The target was the zinc finger CGNR domain-containing protein from Actinomycetes.

Target sequence: MSGQERPHDGEMTEQSEEPRWAALSLASTIRHDGEGGVADDLDDLDGFRAWLDAARPLLPGEWKATEALRSEVRALRGAVRALFARGVRPGPVSPADADRLQPADEALALLDATAARVPVRPVLDWPEGAAPAVRLEPAPGTDTLPAALARAALDFLAAPDFAHLRACTAPRCVRYFVRRHGRQEFCKPSCGNRARAARHYRRHRGEGDAAVGGG

Starting minibinder sequence: HDDDDRRDRDDRRARALLNALDLRLEALRYRYDRRDRRNSGSRRRLRSEIRELERMLRRLERGFSRSRRRDAQRDAREIRRELRRLLRRA

In silico complex, binder last:
């Protein structure tokens, strides 16, 4: 299937999503498997389709899952995670990235090249009662999922909230998250619950932190 | 075996939705913390949306944890519809 995923683009909806959260969604398809290892939600076509369906509110347009597209998106994920790992330093990187990061300049080159495949133009949005904002928009019918994801990643990397990106330090967790305040340690409540349980266990065993931190 | 394959696909869909809900909550909480405190109506609306997503997350987690396939699939479909609705607000 080439070309039109949507036969008509006439619905002018206010885009309230932040495209940069698409980059975090993509990075989060690498997750812990509950057993001390790592799972890749994009490892096969069914997983890729499931992610596309769930992430649809964050993505421009609707996209069919194909093996070619899955392969490109997985490569972009590698680049995104490499740049996230650079961005969180001097803090720790995700354990899933410790041994396999591509160089940051290669990761950025991939994002740049992928985004460049679909030229964009500035469009001013100025809704009634709101401040004006410029967004970059592809010509109708020309966008692709890899280009849209690459643009979302570049937008996030350049956004002020990228400075708040952290790797979650909960046991076994491999996620990156945007810290809301200086005391937030974990990406989600379940990670906090797991970390508190791990502290309780260590106190009763008398063992050091190294035995629990794997993941 | 067809039942095992269907179970695996259903589990992938539910897990993908859990991840999407977690991320959406993170985004909304970030917006809530940054919203001008003098704009109390907008902050109240965001808090309401956060509570709705937290409720959906608990429903999906209960369905998934109980290994009740029909309940988990019904909840996932409902949650996808609700998430789409909430995106027009946020």
């Amino acid at each position: 299937m080439s070309g039109q995923e949507r036969p008509h683009d006439g619905e002018m909806t206010e885009q309230s999503e932040e495209p940069r959260w698409a980059a975090l969604s993509l990075a989060s398809t690498i997750r812990h498997d509950g057993e001390g290892g790592v799972a890749d939600d994009l490892d096969d076509l069914d997983g890729f389709r499931a992610w596309l369906d769930a992430a649809r509110p964050l993505l421009p347009g609707e996209w069919k899952a194909t093996e070619a597209l899955r392969s490109e998106v997985r490569a972009l994920r590698g680049a995104v995670r490499a740049l996230f790992a650079r961005g969180v330093r001097p803090g720790p990187v995700s354990p899933a990235d410790a041994d396999r990061l591509q160089p940051a300049d290669e990761a950025l080159a991939l994002l740049d090249a992928t985004a460049a495949r679909v030229p964009v133009r500035p469009v001013l949005d100025w809704p009634e009662g709101a401040a004006p904002a410029v967004r970059l928009e592809p010509a109708p019918g020309t966008d692709t999922l890899p280009a849209a994801l690459a643009r979302a990643a570049l937008d996030f990397l350049a956004a002020p909230d990228f400075a708040h990106l952290r790797a979650c330090t909960a046991p076994r967790c491999v996620r990156y998250f945007v810290r809301r305040h200086g005391r937030q340690e974990f990406c989600k409540p379940s990670c906090g619950n797991r970390a508190r349980a791990a502290r309780h266990y260590r106190r009763h065993r008398g063992e050091g932190d190294a035995a629990v931190g794997g993941g | 075996h067809d039942d095992d394959d269907r179970r695996d696909r259903d589990d992938r869909r539910a897990r993908a939705l859990l991840n999407a809900l977690d991320l959406r909550l993170e985004a909304l909480r970030y917006r809530y913390d940054r919203r001008d405190r003098r704009n109390s109506g907008s902050r109240r609306r965001l808090r309401s949306e956060i509570r709705e997503l937290e409720r959906m997350l608990r429903r999906l987690e209960r369905g998934f944890s109980r290994s009740r396939r029909r309940d988990a699939q019904r909840d996932a479909r409902e949650i996808r519809r609700e998430l789409r609705r909430l995106l027009r607000r946020a």

All structures here were computed, so every effect on binding is a prediction rather than a measurement.

The first candidate, A16F+E26Y+R31H, was predicted to bind far worse than the starting design. Originally, binder Ala16 rested on target Ala50, and binder Arg31 grazed target Glu17. Binder Glu26 lay against target Trp21 and Phe177 and hydrogen-bonded to the target's Val178 backbone. The variant could not be placed reliably, and no single substitution could be blamed.

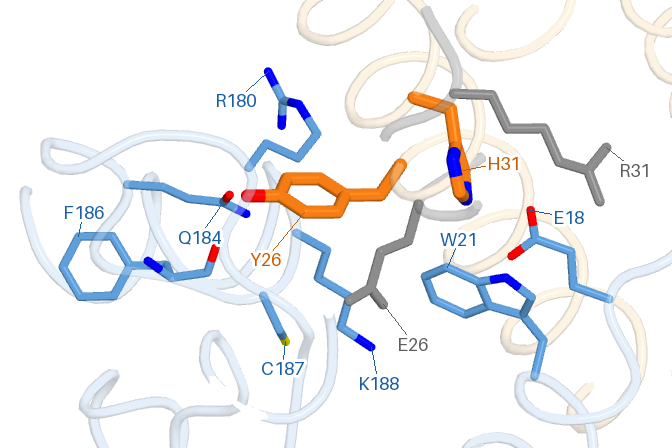
E26Y+R31H overlaid on the starting pose near target Glu18 and Trp21, with old side chains gray, new ones orange and target residues blue. The close-ups each come from a single predicted structure, whose polar contacts are dashed; the discussion ignores those that don't recur across predictions.

E26N+R31K+L87V also came out far behind in the prediction. It shortened binder Glu26 and removed its charge, kept position 31 positive, and trimmed binder Leu87, which had touched target Pro57 from the third helix. No dependable arrangement emerged to reveal new contacts.

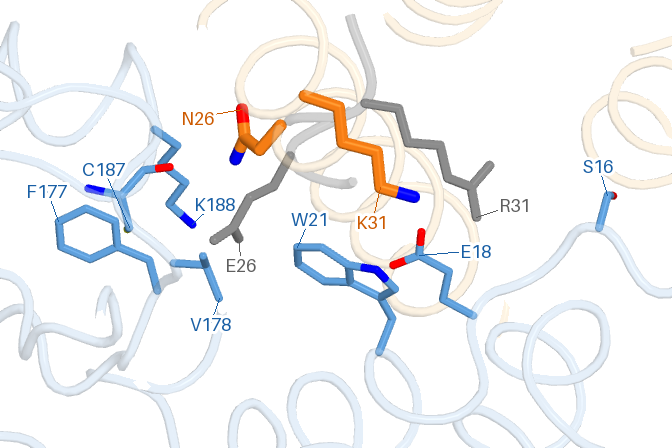
E26N+R31K overlaid on the starting pose near target Glu18, Trp21, Phe177 and Val178.

E26M alone was predicted to destabilize the complex severely, leaving the binder's placement uncertain. Methionine has roughly glutamate's reach but lacks its carboxylate, a strong hydrogen-bond acceptor. The starting design therefore probably relied on the bond to target Val178, beyond simple contact with the neighboring rings.

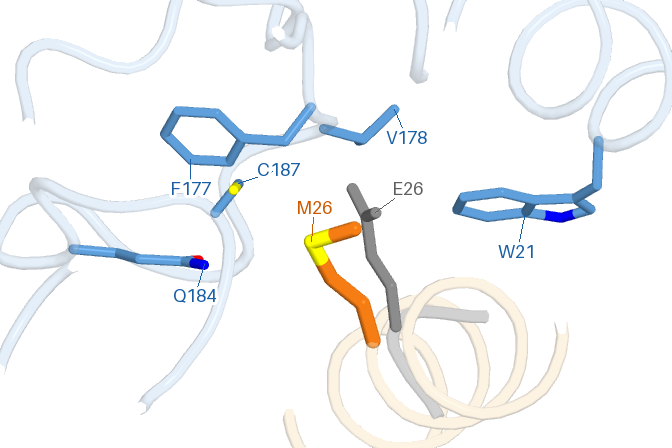
E26M overlaid on the starting pose beside target Trp21, Phe177 and Val178.

L23H was expected to reduce affinity. Binder Leu23, on the first helix, had nestled against target Trp21, Leu24 and Ser25. Histidine still touched the latter two and hydrogen-bonded to the target backbone at Trp21 and Ser25, but the binder shifted and its Glu26 left Trp21. The new polar bonds apparently did not make up for leucine's fit in this largely nonpolar patch.

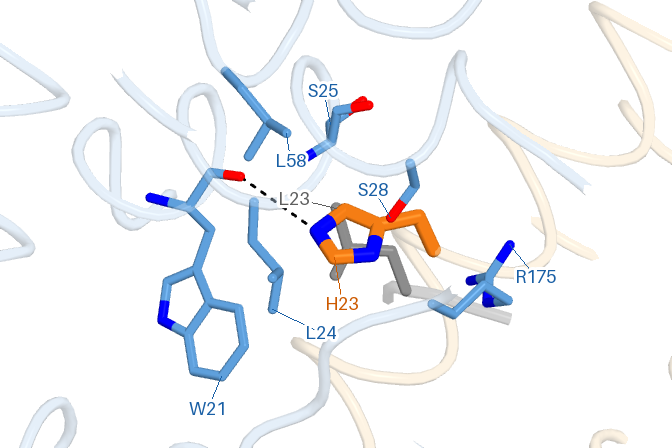
L23H among target Trp21, Leu24, Ser25 and Leu58.

For E26F+D33N+R34I, the prediction was much worse binding, with no trustworthy pose. The binder gave up the Glu26 carboxylate and the charge that paired its Asp33 with target Arg180, while its Arg34 had no consistent partner to lose. Replacing Glu26 may have been enough, although the effects were not separated.

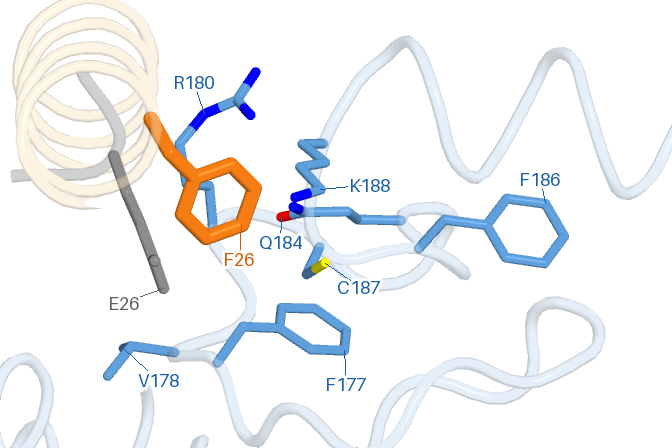
E26F overlaid on the starting pose near target Phe177, Val178 and Arg180.

D22Y was expected to hurt badly. Binder Asp22 had formed a salt bridge with target Lys188, and with tyrosine there the binder found no clear placement. Either the lost charge or the added bulk could have been responsible.

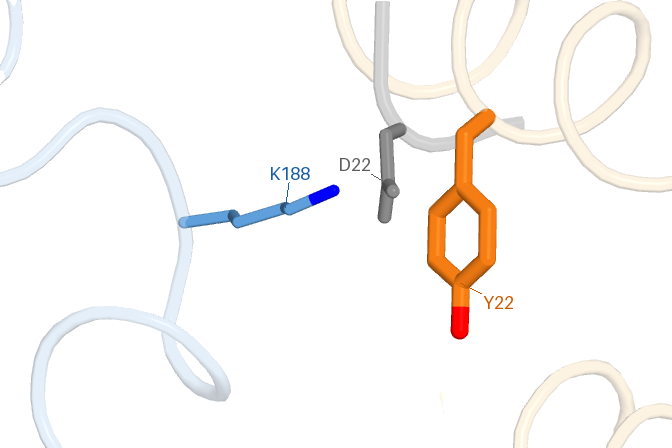
D22Y overlaid on the starting pose beside target Lys188.

A20V was predicted to stabilize the complex greatly and became the current lead. On the first helix, binder Ala20 had touched only target Ala54, whereas valine also reached Ala55, plausibly filling a small hydrophobic gap. The binder also shifted, pairing its Arg15 with target Asp41 and bringing its Arg24 onto target Pro57. Meanwhile, binder Asn19 lost a hydrogen bond to target Arg175, and binder Asp22 drew away from target Lys188.

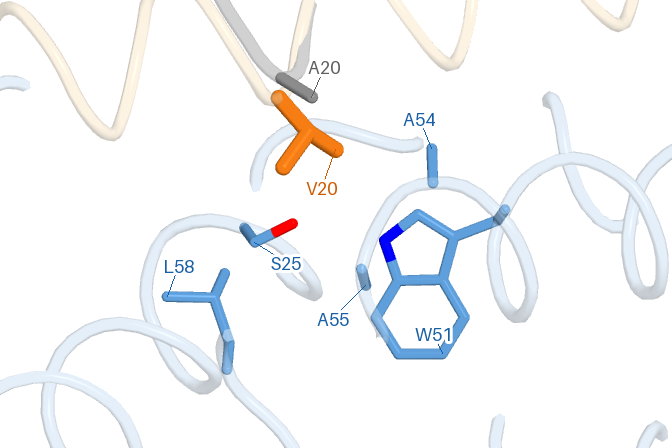
A20V beside target Ala54, Ala55 and Leu58.

Y30F, added to A20V, left predicted binding essentially unchanged and was not kept. Binder Tyr30 lay against target Trp21, Asp161, His164 and Val178, and phenylalanine retained all but Trp21. The hydroxyl thus seemed dispensable in this pose.

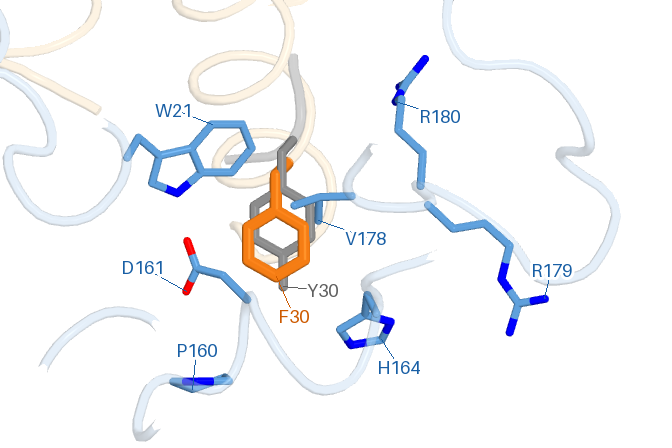
Y30F near target Trp21, Asp161, His164 and Val178.

R9M came out level with the current lead in the prediction and was set aside. Early in the binder's first helix, both arginine and methionine leaned on target Asp46, suggesting that a positive charge added little there despite the acidic neighbor.

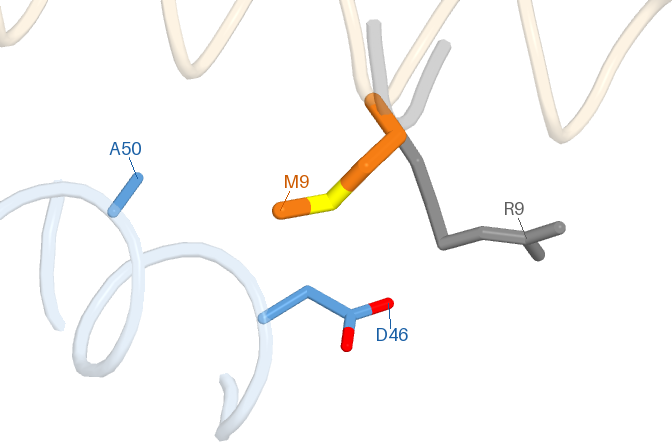
R9M near target Asp46 and Ala50.

R89F was expected neither to help nor to hurt, so the current lead stood. Binder Arg89, near the end of the third helix, only brushed target Glu11, and phenylalanine found no lasting partner. The salt bridge from binder Asp22 to target Lys188 reappeared without a net gain, hinting that lost charge alone might not explain the D22Y result.

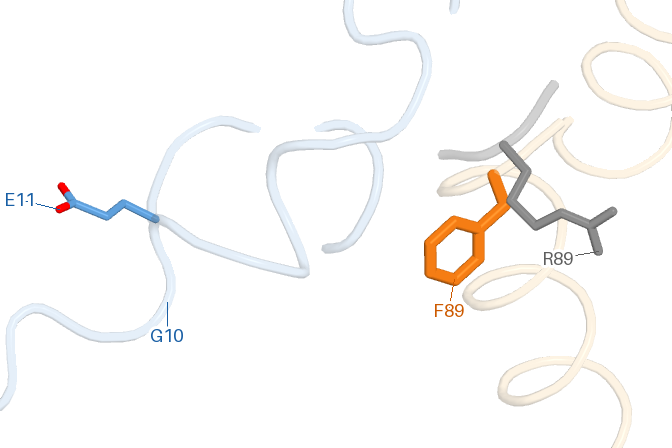
R89F near target Gly10 and Glu11.

R24M+A27Q+R29F was expected to enhance affinity and joined A20V in the current lead. Binder Met24 kept arginine's contact with target Pro57 and extended it to Leu58, both nonpolar. Binder Gln27 lay on target Trp21, as alanine had. Binder Phe29 stayed against target Arg180 without placing a second positive charge beside it. Better hydrophobic coverage and less repulsion were plausible causes, but the pose also moved and no substitution was tested alone.

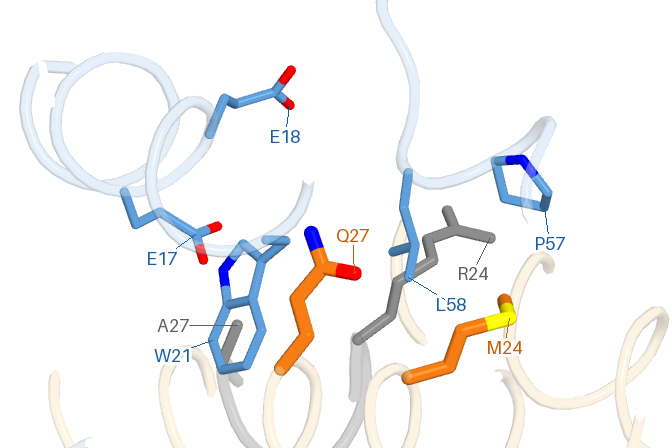
R24M+A27Q near target Trp21, Pro57 and Leu58.

E26I+F29W+R84K was predicted to bind worse than this new lead. Binder Ile26 and Trp29 preserved the contacts with target Trp21 and Arg180, respectively, while binder Lys84 lost arginine's hold on target Pro57. In the current lead, Glu26 no longer bonded to target Val178, which might explain why this candidate suffered less than earlier ones altering that position. The loss could not be assigned to one substitution.

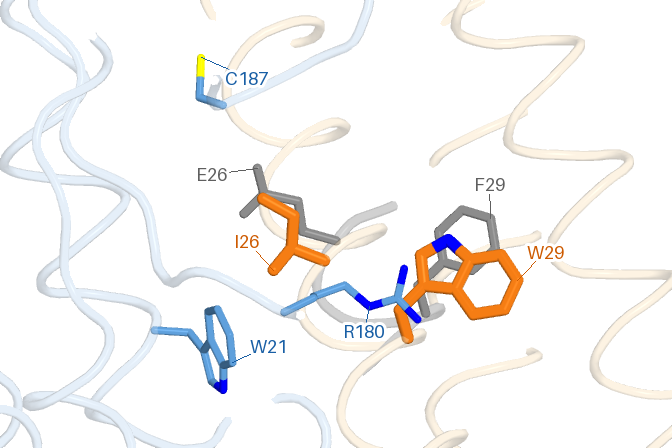
E26I+F29W beside target Trp21, Arg180 and Cys187.

A16I+L23V+Q73R made no appreciable difference to predicted affinity and was not adopted. Binder Ile16 reached beyond target Ala50 to Asp41, Gly47 and Trp51. The smaller binder Val23 kept target Leu24 and Ser25 but lost Trp21 and Leu58. Binder position 73 had no consistent contact before or after. Gains and losses may have canceled.

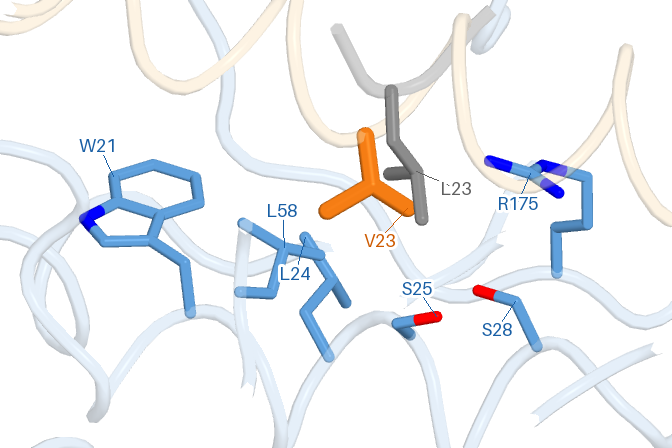
L23V among target Trp21, Leu24, Ser25 and Leu58.

R13N came out behind in the prediction. Both arginine and asparagine only skimmed target Ala50 from the binder's first helix. Binder Arg9 did lose contact with target Asp46, but the contacts offered no clear explanation.

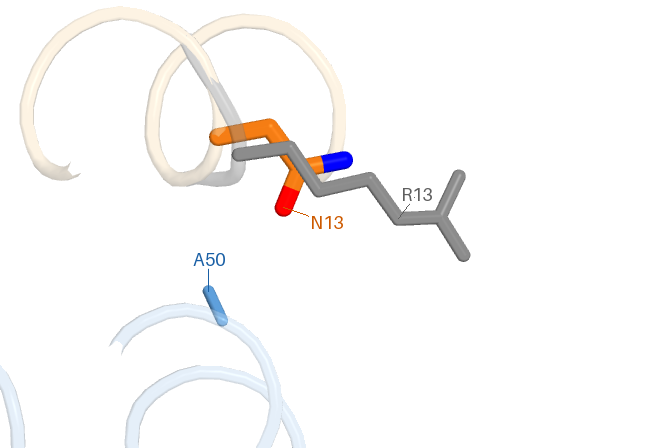
R13N near target Ala50.

Q73R on its own was predicted to destabilize the complex. Neither side chain at this third-helix position engaged the target consistently, so contacts did not account for the result. It did suggest that A16I+L23V had offset a cost in the earlier combination.

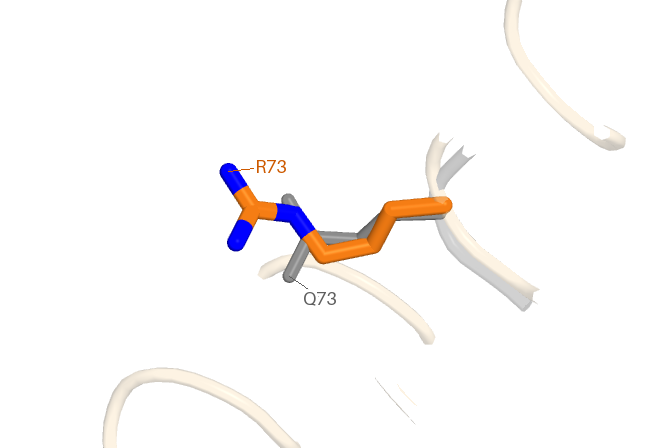
Q73R on the binder, with no target residue near enough to be drawn.

The best design overall carried A20V+R24M+A27Q+R29F and was predicted to bind far better than the start.

Final sequence: HDDDDRRDRDDRRARALLNVLDLMLEQLFYRYDRRDRRNSGSRRRLRSEIRELERMLRRLERGFSRSRRRDAQRDAREIRRELRRLLRRA

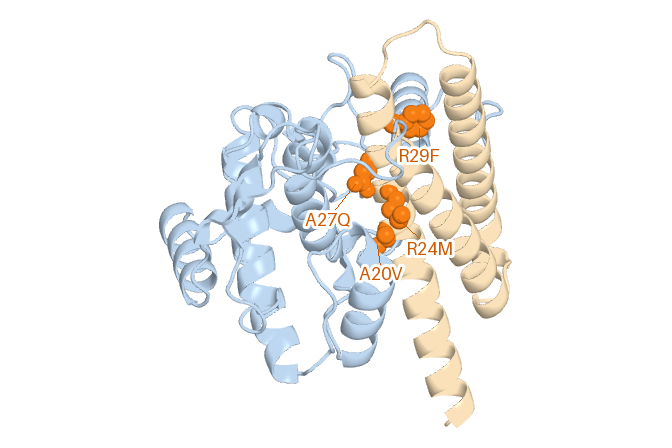
The final complex, with the target pale blue, the binder pale orange and the side chains of A20V+R24M+A27Q+R29F as orange spheres.

Against this target, the predictions favored a binder whose first helix presented a nonpolar center. Valine at position 20, against target Ala54, Ala55 and Leu58, had the clearest support. Leucine suited position 23, against target Trp21, Leu24 and Ser25. Methionine at 24, glutamine at 27 and phenylalanine at 29 were favored as a group, and either tyrosine or phenylalanine served at 30.

Polar contacts surrounded that center in the final model. Binder Arg12 paired with target Asp43 and Asp44, binder Arg31 with target Glu17 and Glu18, and binder Asp22 and Asp33 with target Lys188 and Arg180, respectively, although most of these were never tested singly. The predictions favored keeping acidic side chains at binder positions 22 and 26. They argued against tyrosine at 22, histidine at 23, and the lone substitutions R13N and Q73R, even though those two positions made little or no contact with the target.